The target is an HNH endonuclease from Pseudomonas.

Target sequence: MTDCSVPELLRASHIKPWRAASPTERLDPFNGLLLTPNLDLAFDQGLISFDDQGQILIGEDLDPDSARALNITPHLRLRQIEPRHRAYLAWHREHLFRK

Starting binder sequence: SNMSIEEILDFAQEMIRNFVLGLIESGMSPSRRELFLKVLIMNALEEFVSMRTIRKVQNLAVEVLKAKGEVERKLREAIEEAKKIIRKDLENQ

Structure prediction before any mutation:
Amino acid sequence: MTDCSVPELLRASHIKPWRAASPTERLDPFNGLLLTPNLDLAFDQGLISFDDQGQILIGEDLDPDSARALNITPHLRLRQIEPRHRAYLAWHREHLFRK
Amino acid sequence: SNMSIEEILDFAQEMIRNFVLGLIESGMSPSRRELFLKVLIMNALEEFVSMRTIRKVQNLAVEVLKAKGEVERKLREAIEEAKKIIRKDLENQ
Repeated sequence: MTDCSVPELLRASHIKPWRAASPTERLDPFNGLLLTPNLDLAFDQGLISFDDQGQILIGEDLDPDSARALNITPHLRLRQIEPRHRAYLAWHREHLFRK
Repeated sequence: SNMSIEEILDFAQEMIRNFVLGLIESGMSPSRRELFLKVLIMNALEEFVSMRTIRKVQNLAVEVLKAKGEVERKLREAIEEAKKIIRKDLENQ
């Protein structure tokens, strides 16, 4: 997780995307992660995900050279995961993440 | 797609209500909650209104997050003011 505090440089990435989310889930701030644009796109494309402790999971389709170029490293961790995030993250790992 | 002005205002109302109330309940630090709320609002409204309008709405919502009482009343007032600002932007496009 980055320490960027400039809102214009960040995305509130839907974990469960709009098309799969119920009306309630679409408005749930816990169906969102605060990510930099490169992480947001990688997450949305299923090239990365996160475990229940917020540790990054890097899929095989994101080669090490590309990951390095984008500063996507195996040590990245979300700063804070709350229980309300877990179901959304499990959904992402099951339906979008390309192991 | 072509949401009507009234549909956009209804969306904005529910978005602000749910984001503010959800973040009040979170365990995030005050500064983290404010940042996340600003990004959530920007991402939700950027396709409809100007950044100038978005910043005004962000400020209204953040003040409710910082409130030390009367949250429901302050939220209602912030939402009504946000809707006026958003409507004005949409009507001037």

All structures and binding effects here come from computation, and none has been measured.

## Candidate 1

What happens when the binder changes S to Y at position 26 and N to M at position 43?

Result: Predicted binding is essentially unchanged, so the starting design remains the incumbent. In the binder's loop, Y26 keeps the contact with target F30 and adds packing and a hydrogen bond to target H85. On helix 2, M43 trades a hydrogen bond to the target's A12 backbone for packing against R11 and A12. The effects may cancel, or both may be small.

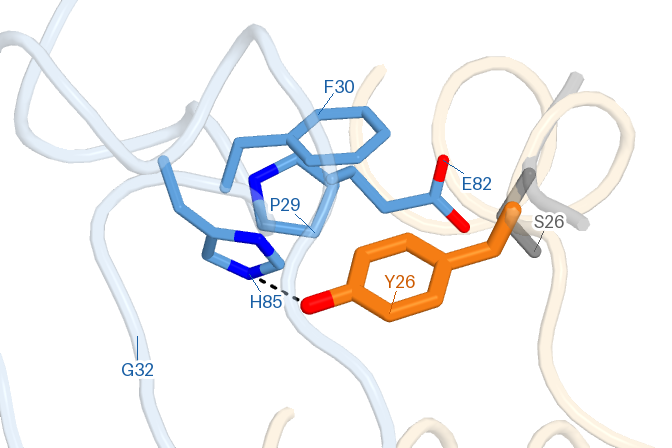
S to Y at position 26 near target F30 and H85, with the old side chain gray, the new one orange and target residues blue. These views use one predicted model apiece and draw its polar contacts as dashes; the discussion ignores those that don't recur across predictions.

## Candidate 2

How does the binder fare with N to R at position 18 and M to F at position 28?

Result: The pair is expected to help, and this candidate becomes the incumbent. On helix 1, N18 touched only target L27, while the longer R18 also reaches target T24 and hydrogen-bonds to its backbone. In the loop, F28 rests against target Q80 and E82, which methionine only grazed. Binder E14 and M15 also pick up contacts with target L27. Either edit could be responsible.

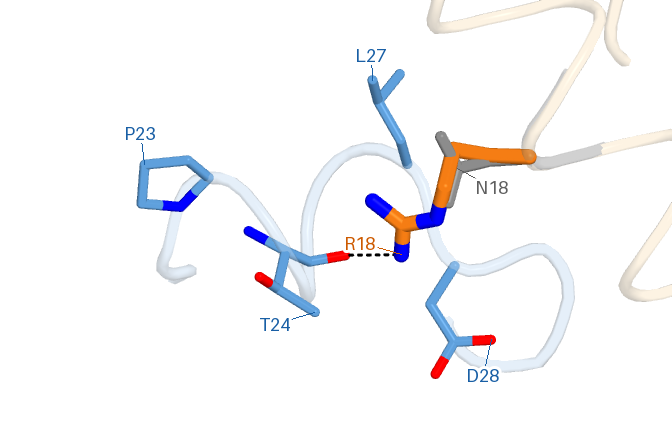
N to R at position 18, beside target T24 and L27.

## Candidate 3

What about N to D at position 43 with A to D at position 44?

Result: A large loss is predicted, and both edits are dropped. Binder D43 keeps asparagine's contacts with target R11 and A12, and position 44 has no steady contact before or after. However, binder E46 loses its salt bridge to target R11. Two adjacent new negative charges may unsettle this part of helix 2.

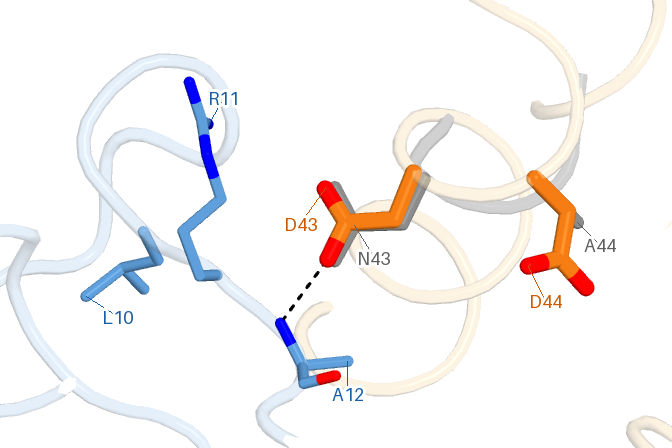
N to D at position 43 and A to D at position 44, near target R11 and A12.

## Candidate 4

What follows from F to Y at position 19 and F back to M at position 28?

Result: This is a predicted gain, giving a new incumbent that retains R18. Binder Y19 lies against target L27 and P29 as phenylalanine did, while M28 mostly withdraws from target Q80 and E82. Binder F36 gains contact with target A12, but binder G27 loses its hydrogen bond to target Q80 and binder L40 leaves target P29. These shifts do not clearly explain the gain.

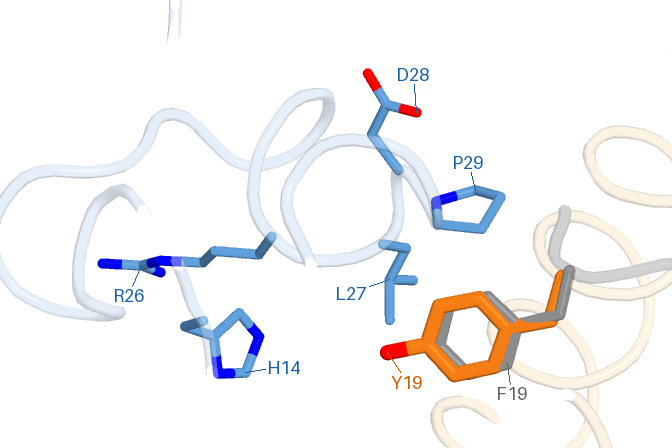
F to Y at position 19, beside target L27 and P29.

## Candidate 5

What is the effect of L to F at position 23 and M to Q at position 42?

Result: These edits are expected to hurt badly, so the incumbent stays. Binder F23 meets target P29 just as leucine did. Binder M42 packed against target P7 and E8, whereas Q42 keeps E8 and hydrogen-bonds to the P7 backbone. A polar amide may be a poor substitute for methionine against the proline ring, though the bulkier F23 could also contribute.

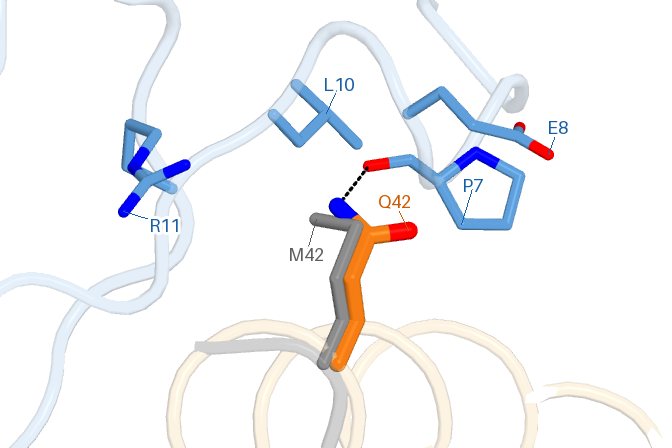
M to Q at position 42, beside target P7 and E8.

## Candidate 6

How do F to L at position 36 and L to A at position 40 affect binding?

Result: The predicted loss is large, and neither edit is kept. Binder F36 spanned target A12, P29, G32, L33 and L34, but leucine reaches only L34. Binder A40 largely gives up leucine's contact with target A12. Shrinking both side chains probably leaves this nonpolar patch poorly covered.

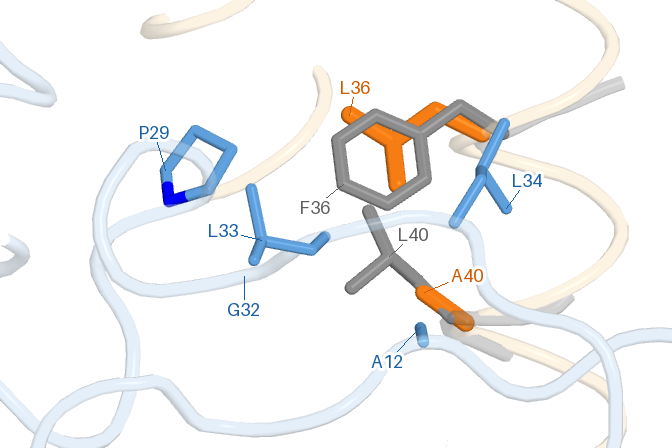
F to L at position 36 and L to A at position 40, facing target A12, P29 and L34.

## Candidate 7

Suppose the binder changes E to Q at position 25 and N to W at position 43?

Result: Predicted binding falls sharply, and the incumbent stands. Binder position 25 hardly reaches target R84 with either residue. Binder W43 gives up the hydrogen bond to the target's A12 backbone and leans on target H14. Binder R18 also loses target T24, hinting that the bulky ring shifts the binder.

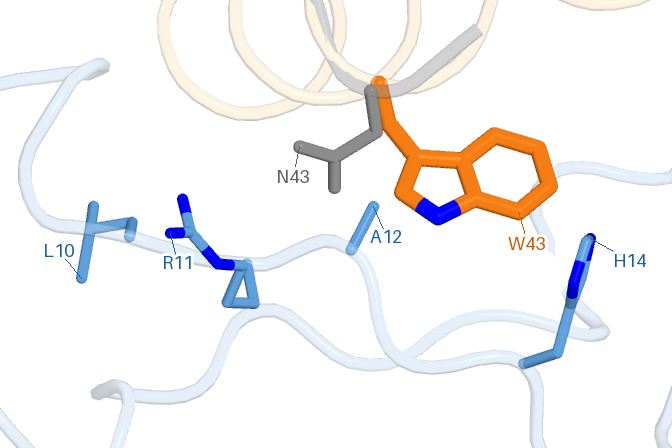
N to W at position 43, near target A12 and H14.

## Candidate 8

What comes of F to D at position 36 and N to Y at position 43?

Result: This pair is expected to hurt severely and is discarded. Binder D36 retains only target L34 from the broad patch under phenylalanine, and puts a charge on a nonpolar surface, which is probably costly. Binder Y43 packs along target R11, A12 and H14 but lacks asparagine's backbone hydrogen bond.

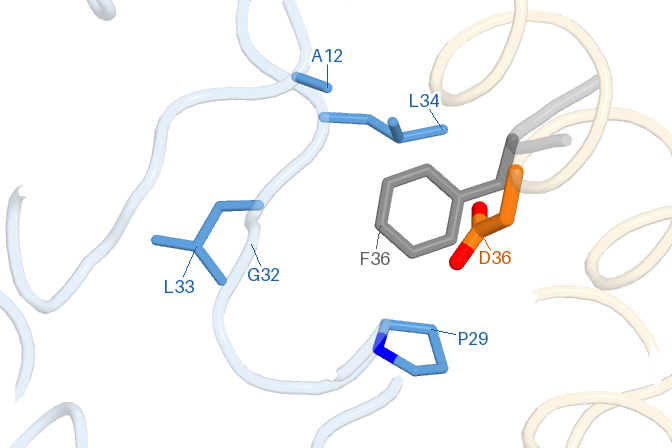
F to D at position 36, facing target A12, P29 and L34.

## Candidate 9

What do K to L at position 38 and E to Q at position 46 do?

Result: They bring a large predicted loss, leaving the incumbent in place. Binder L38 touches target P7 as lysine did. Neutral Q46 cannot form glutamate's salt bridge with target R11 and scarcely contacts it. The missing charge pair is a plausible cause, though binder R18 also loses target T24.

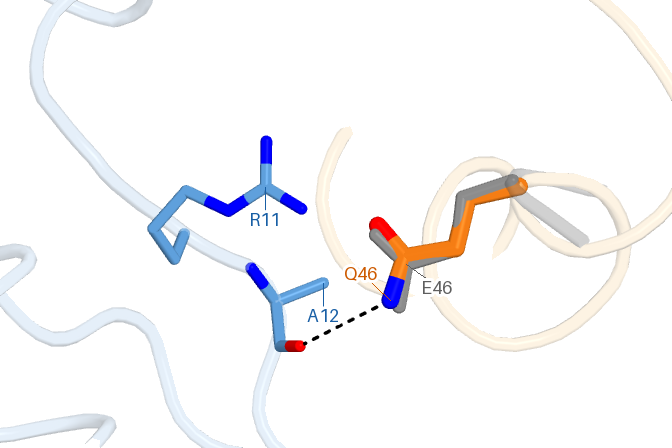
E to Q at position 46 near target R11 and A12, with the old binder laid onto the new pose.

## Candidate 10

How does the design respond to R to G at position 18 and F to M at position 36?

Result: A steep predicted loss rules this candidate out. Without a side chain, binder G18 loses target T24 and only brushes L27 and P29. Glycine also tends to destabilize helices. Binder M36 keeps target G32 and L34 but releases A12, P29 and L33, so both helices lose contacts together.

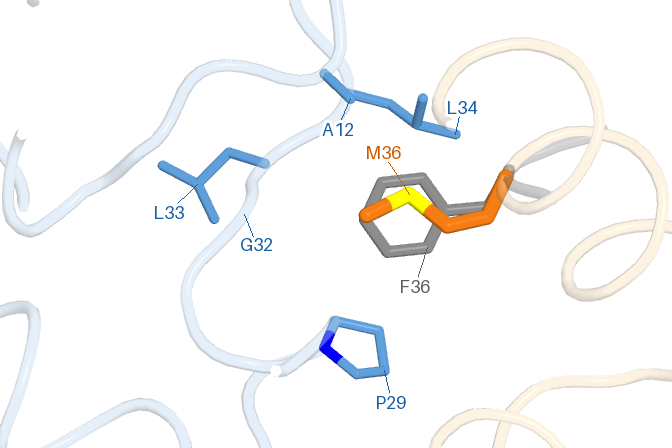
F to M at position 36, near target P29, G32 and L34.

## Candidate 11

What happens with K to M at position 38 and V to M at position 39?

Result: The edits are expected to hurt greatly and are not carried forward. Binder M38 loses lysine's contact with target P7. Binder V39 nestled among target P7, L10, R11, A12 and L34, yet M39 touches only L34. The site seems to suit a compact, branched side chain better than a long one.

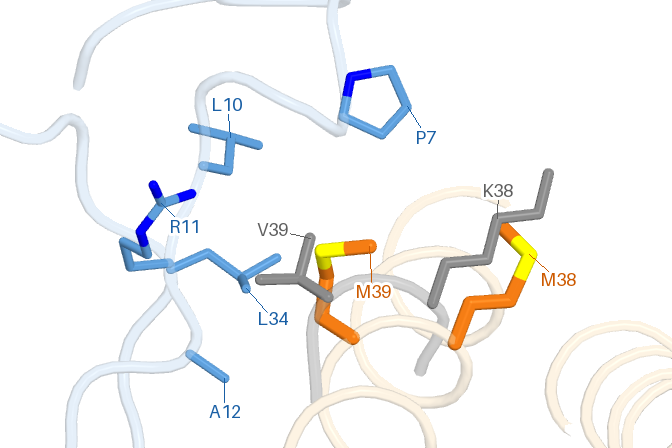
V to M at position 39 and K to M at position 38, near target P7, L10 and L34.

## Candidate 12

What about L to F at position 23 together with R to W at position 32?

Result: The outcome is a predicted loss, so the incumbent holds. Binder F23 again keeps target P29. Binder W32 removes a like-charge pairing with target R79, still packs against it, and adds L34 and Q80. These apparently favorable changes do not explain the loss, although binder R18 does stop packing on target T24.

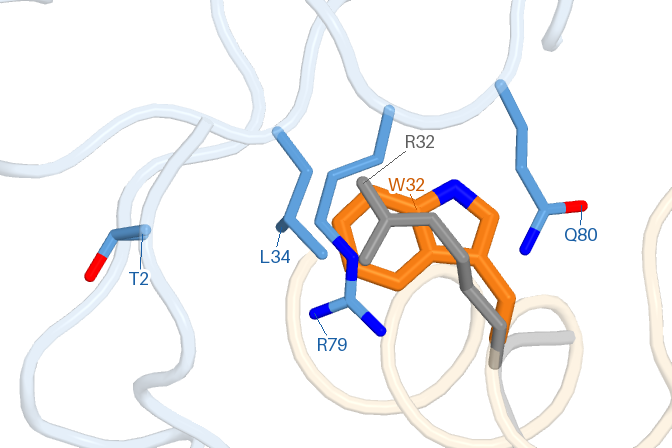
R to W at position 32, near target L34, R79 and Q80.

## Candidate 13

How do R to V at position 32 and F to M at position 36 work together?

Result: They are expected to hurt, and both are set aside. Binder V32 leaves target R79 for Q80, while M36 again covers only target G32 and L34. Any relief of charge repulsion apparently fails to offset the lost packing.

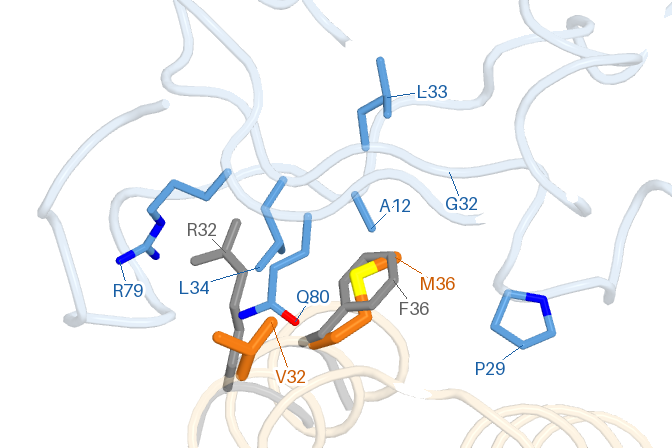
F to M at position 36 and R to V at position 32, near target G32, L34, R79 and Q80.

## Candidate 14

What follows from R back to N at position 18 and N to T at position 43?

Result: A large predicted loss leaves the incumbent unchanged. Binder N18 keeps target L27 but no longer reaches T24, and binder E14 and M15 slip off L27. The short T43 only skims target R11 and A12. Two hydrogen bonds to the target's backbone vanish at once, which may account for the drop.

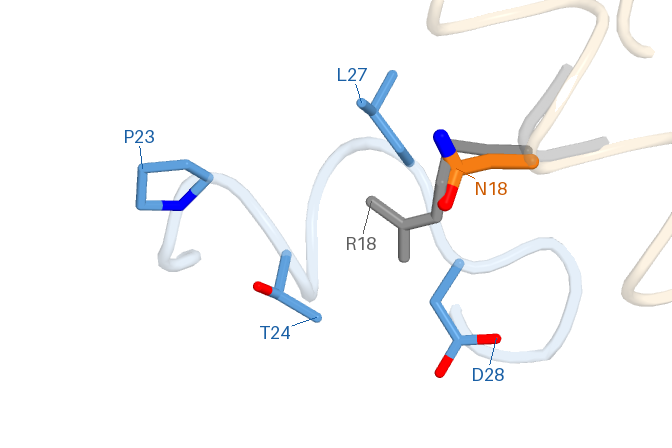
R to N at position 18, beside target T24 and L27.

## Candidate 15

What is the effect of L to I at position 23 and N to R at position 43?

Result: A loss is predicted, and neither edit is adopted. Binder I23 preserves the contact with target P29. Binder R43 swaps the hydrogen bond to target A12 for bonds to the E8 and L10 backbones, but brings its positive charge against target R11. Repulsion may outweigh the new bonds.

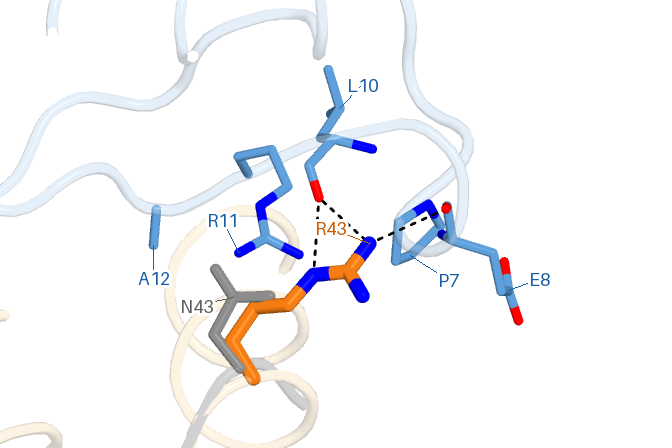
R replaces N at position 43, near target E8, L10 and R11.

## Candidate 16

How does the binder fare with R to M at position 32 and L to N at position 35?

Result: This combination is expected to hurt considerably and is dropped. Binder M32 leaves target R79 and finds no steady partner. Binder L35 lay against target S5, P7, L10 and L34, whereas polar N35 merely grazes S5. Losing that hydrophobic packing is a likely cause.

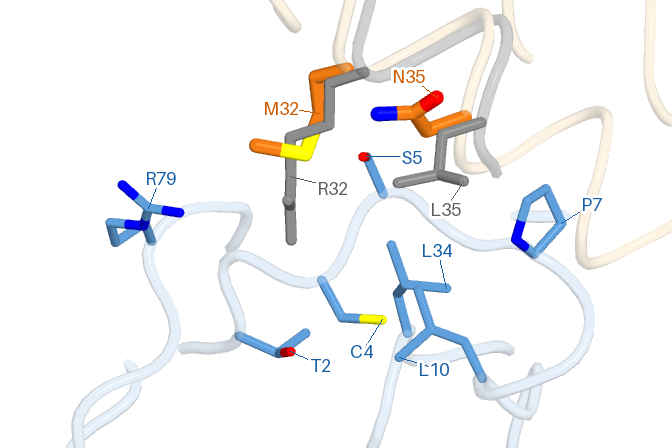
L to N at position 35 and R to M at position 32, near target S5, P7, L34 and R79.

## Candidate 17

What comes of R to F at position 18 and E to Y at position 46?

Result: The predicted loss is large, and the incumbent stays. The binder cannot be placed reliably, so its new contacts are unknown. Chemically, F18 cannot supply arginine's hydrogen bond to target T24, and Y46 cannot form glutamate's salt bridge with target R11.

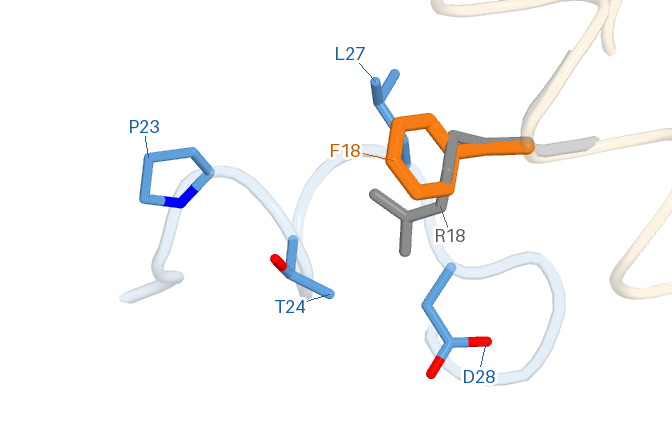
R to F at position 18, near target T24 and L27.

## The final design

Candidate 4 is the best design overall, with a confidently modelled interface and a large predicted gain over the start. It carries N to R at position 18 and F to Y at position 19.

Final binder sequence: SNMSIEEILDFAQEMIRRYVLGLIESGMSPSRRELFLKVLIMNALEEFVSMRTIRKVQNLAVEVLKAKGEVERKLREAIEEAKKIIRKDLENQ

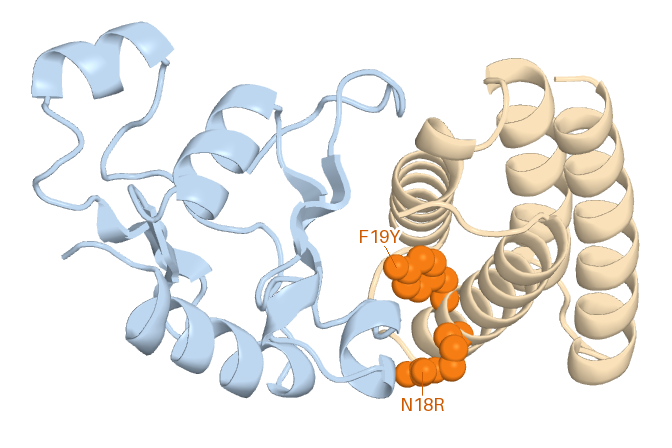
The final complex, with the target pale blue, the binder pale orange and side chains that differ from the start as orange spheres.

## What does this target want from a binder?

The predictions favor a nonpolar face on binder helix 2, covering target P7, L10, A12 and L34. That means leucine at 35, compact valine at 39 and a broad phenylalanine ring at 36, flanked by L40 and M42. On helix 1, they favor a long hydrogen-bond donor, R18, reaching the target's T24 backbone, with Y19 and L23 against target P29.

Among the polar contacts, the favored design pairs binder E46 with target R11, binder R55 with target E8, and binder N43 with the target's A12 backbone. Methionine at 43 appears tolerable alongside Y26.

The predictions argue against smaller or polar side chains at 35 and 36, a longer one at 39, charged or aromatic ones at 43, and an uncharged one at 46. Replacing binder R32 never brings a predicted gain, despite its closeness to target R79. Because every candidate pairs two edits, these preferences for single positions remain inferences.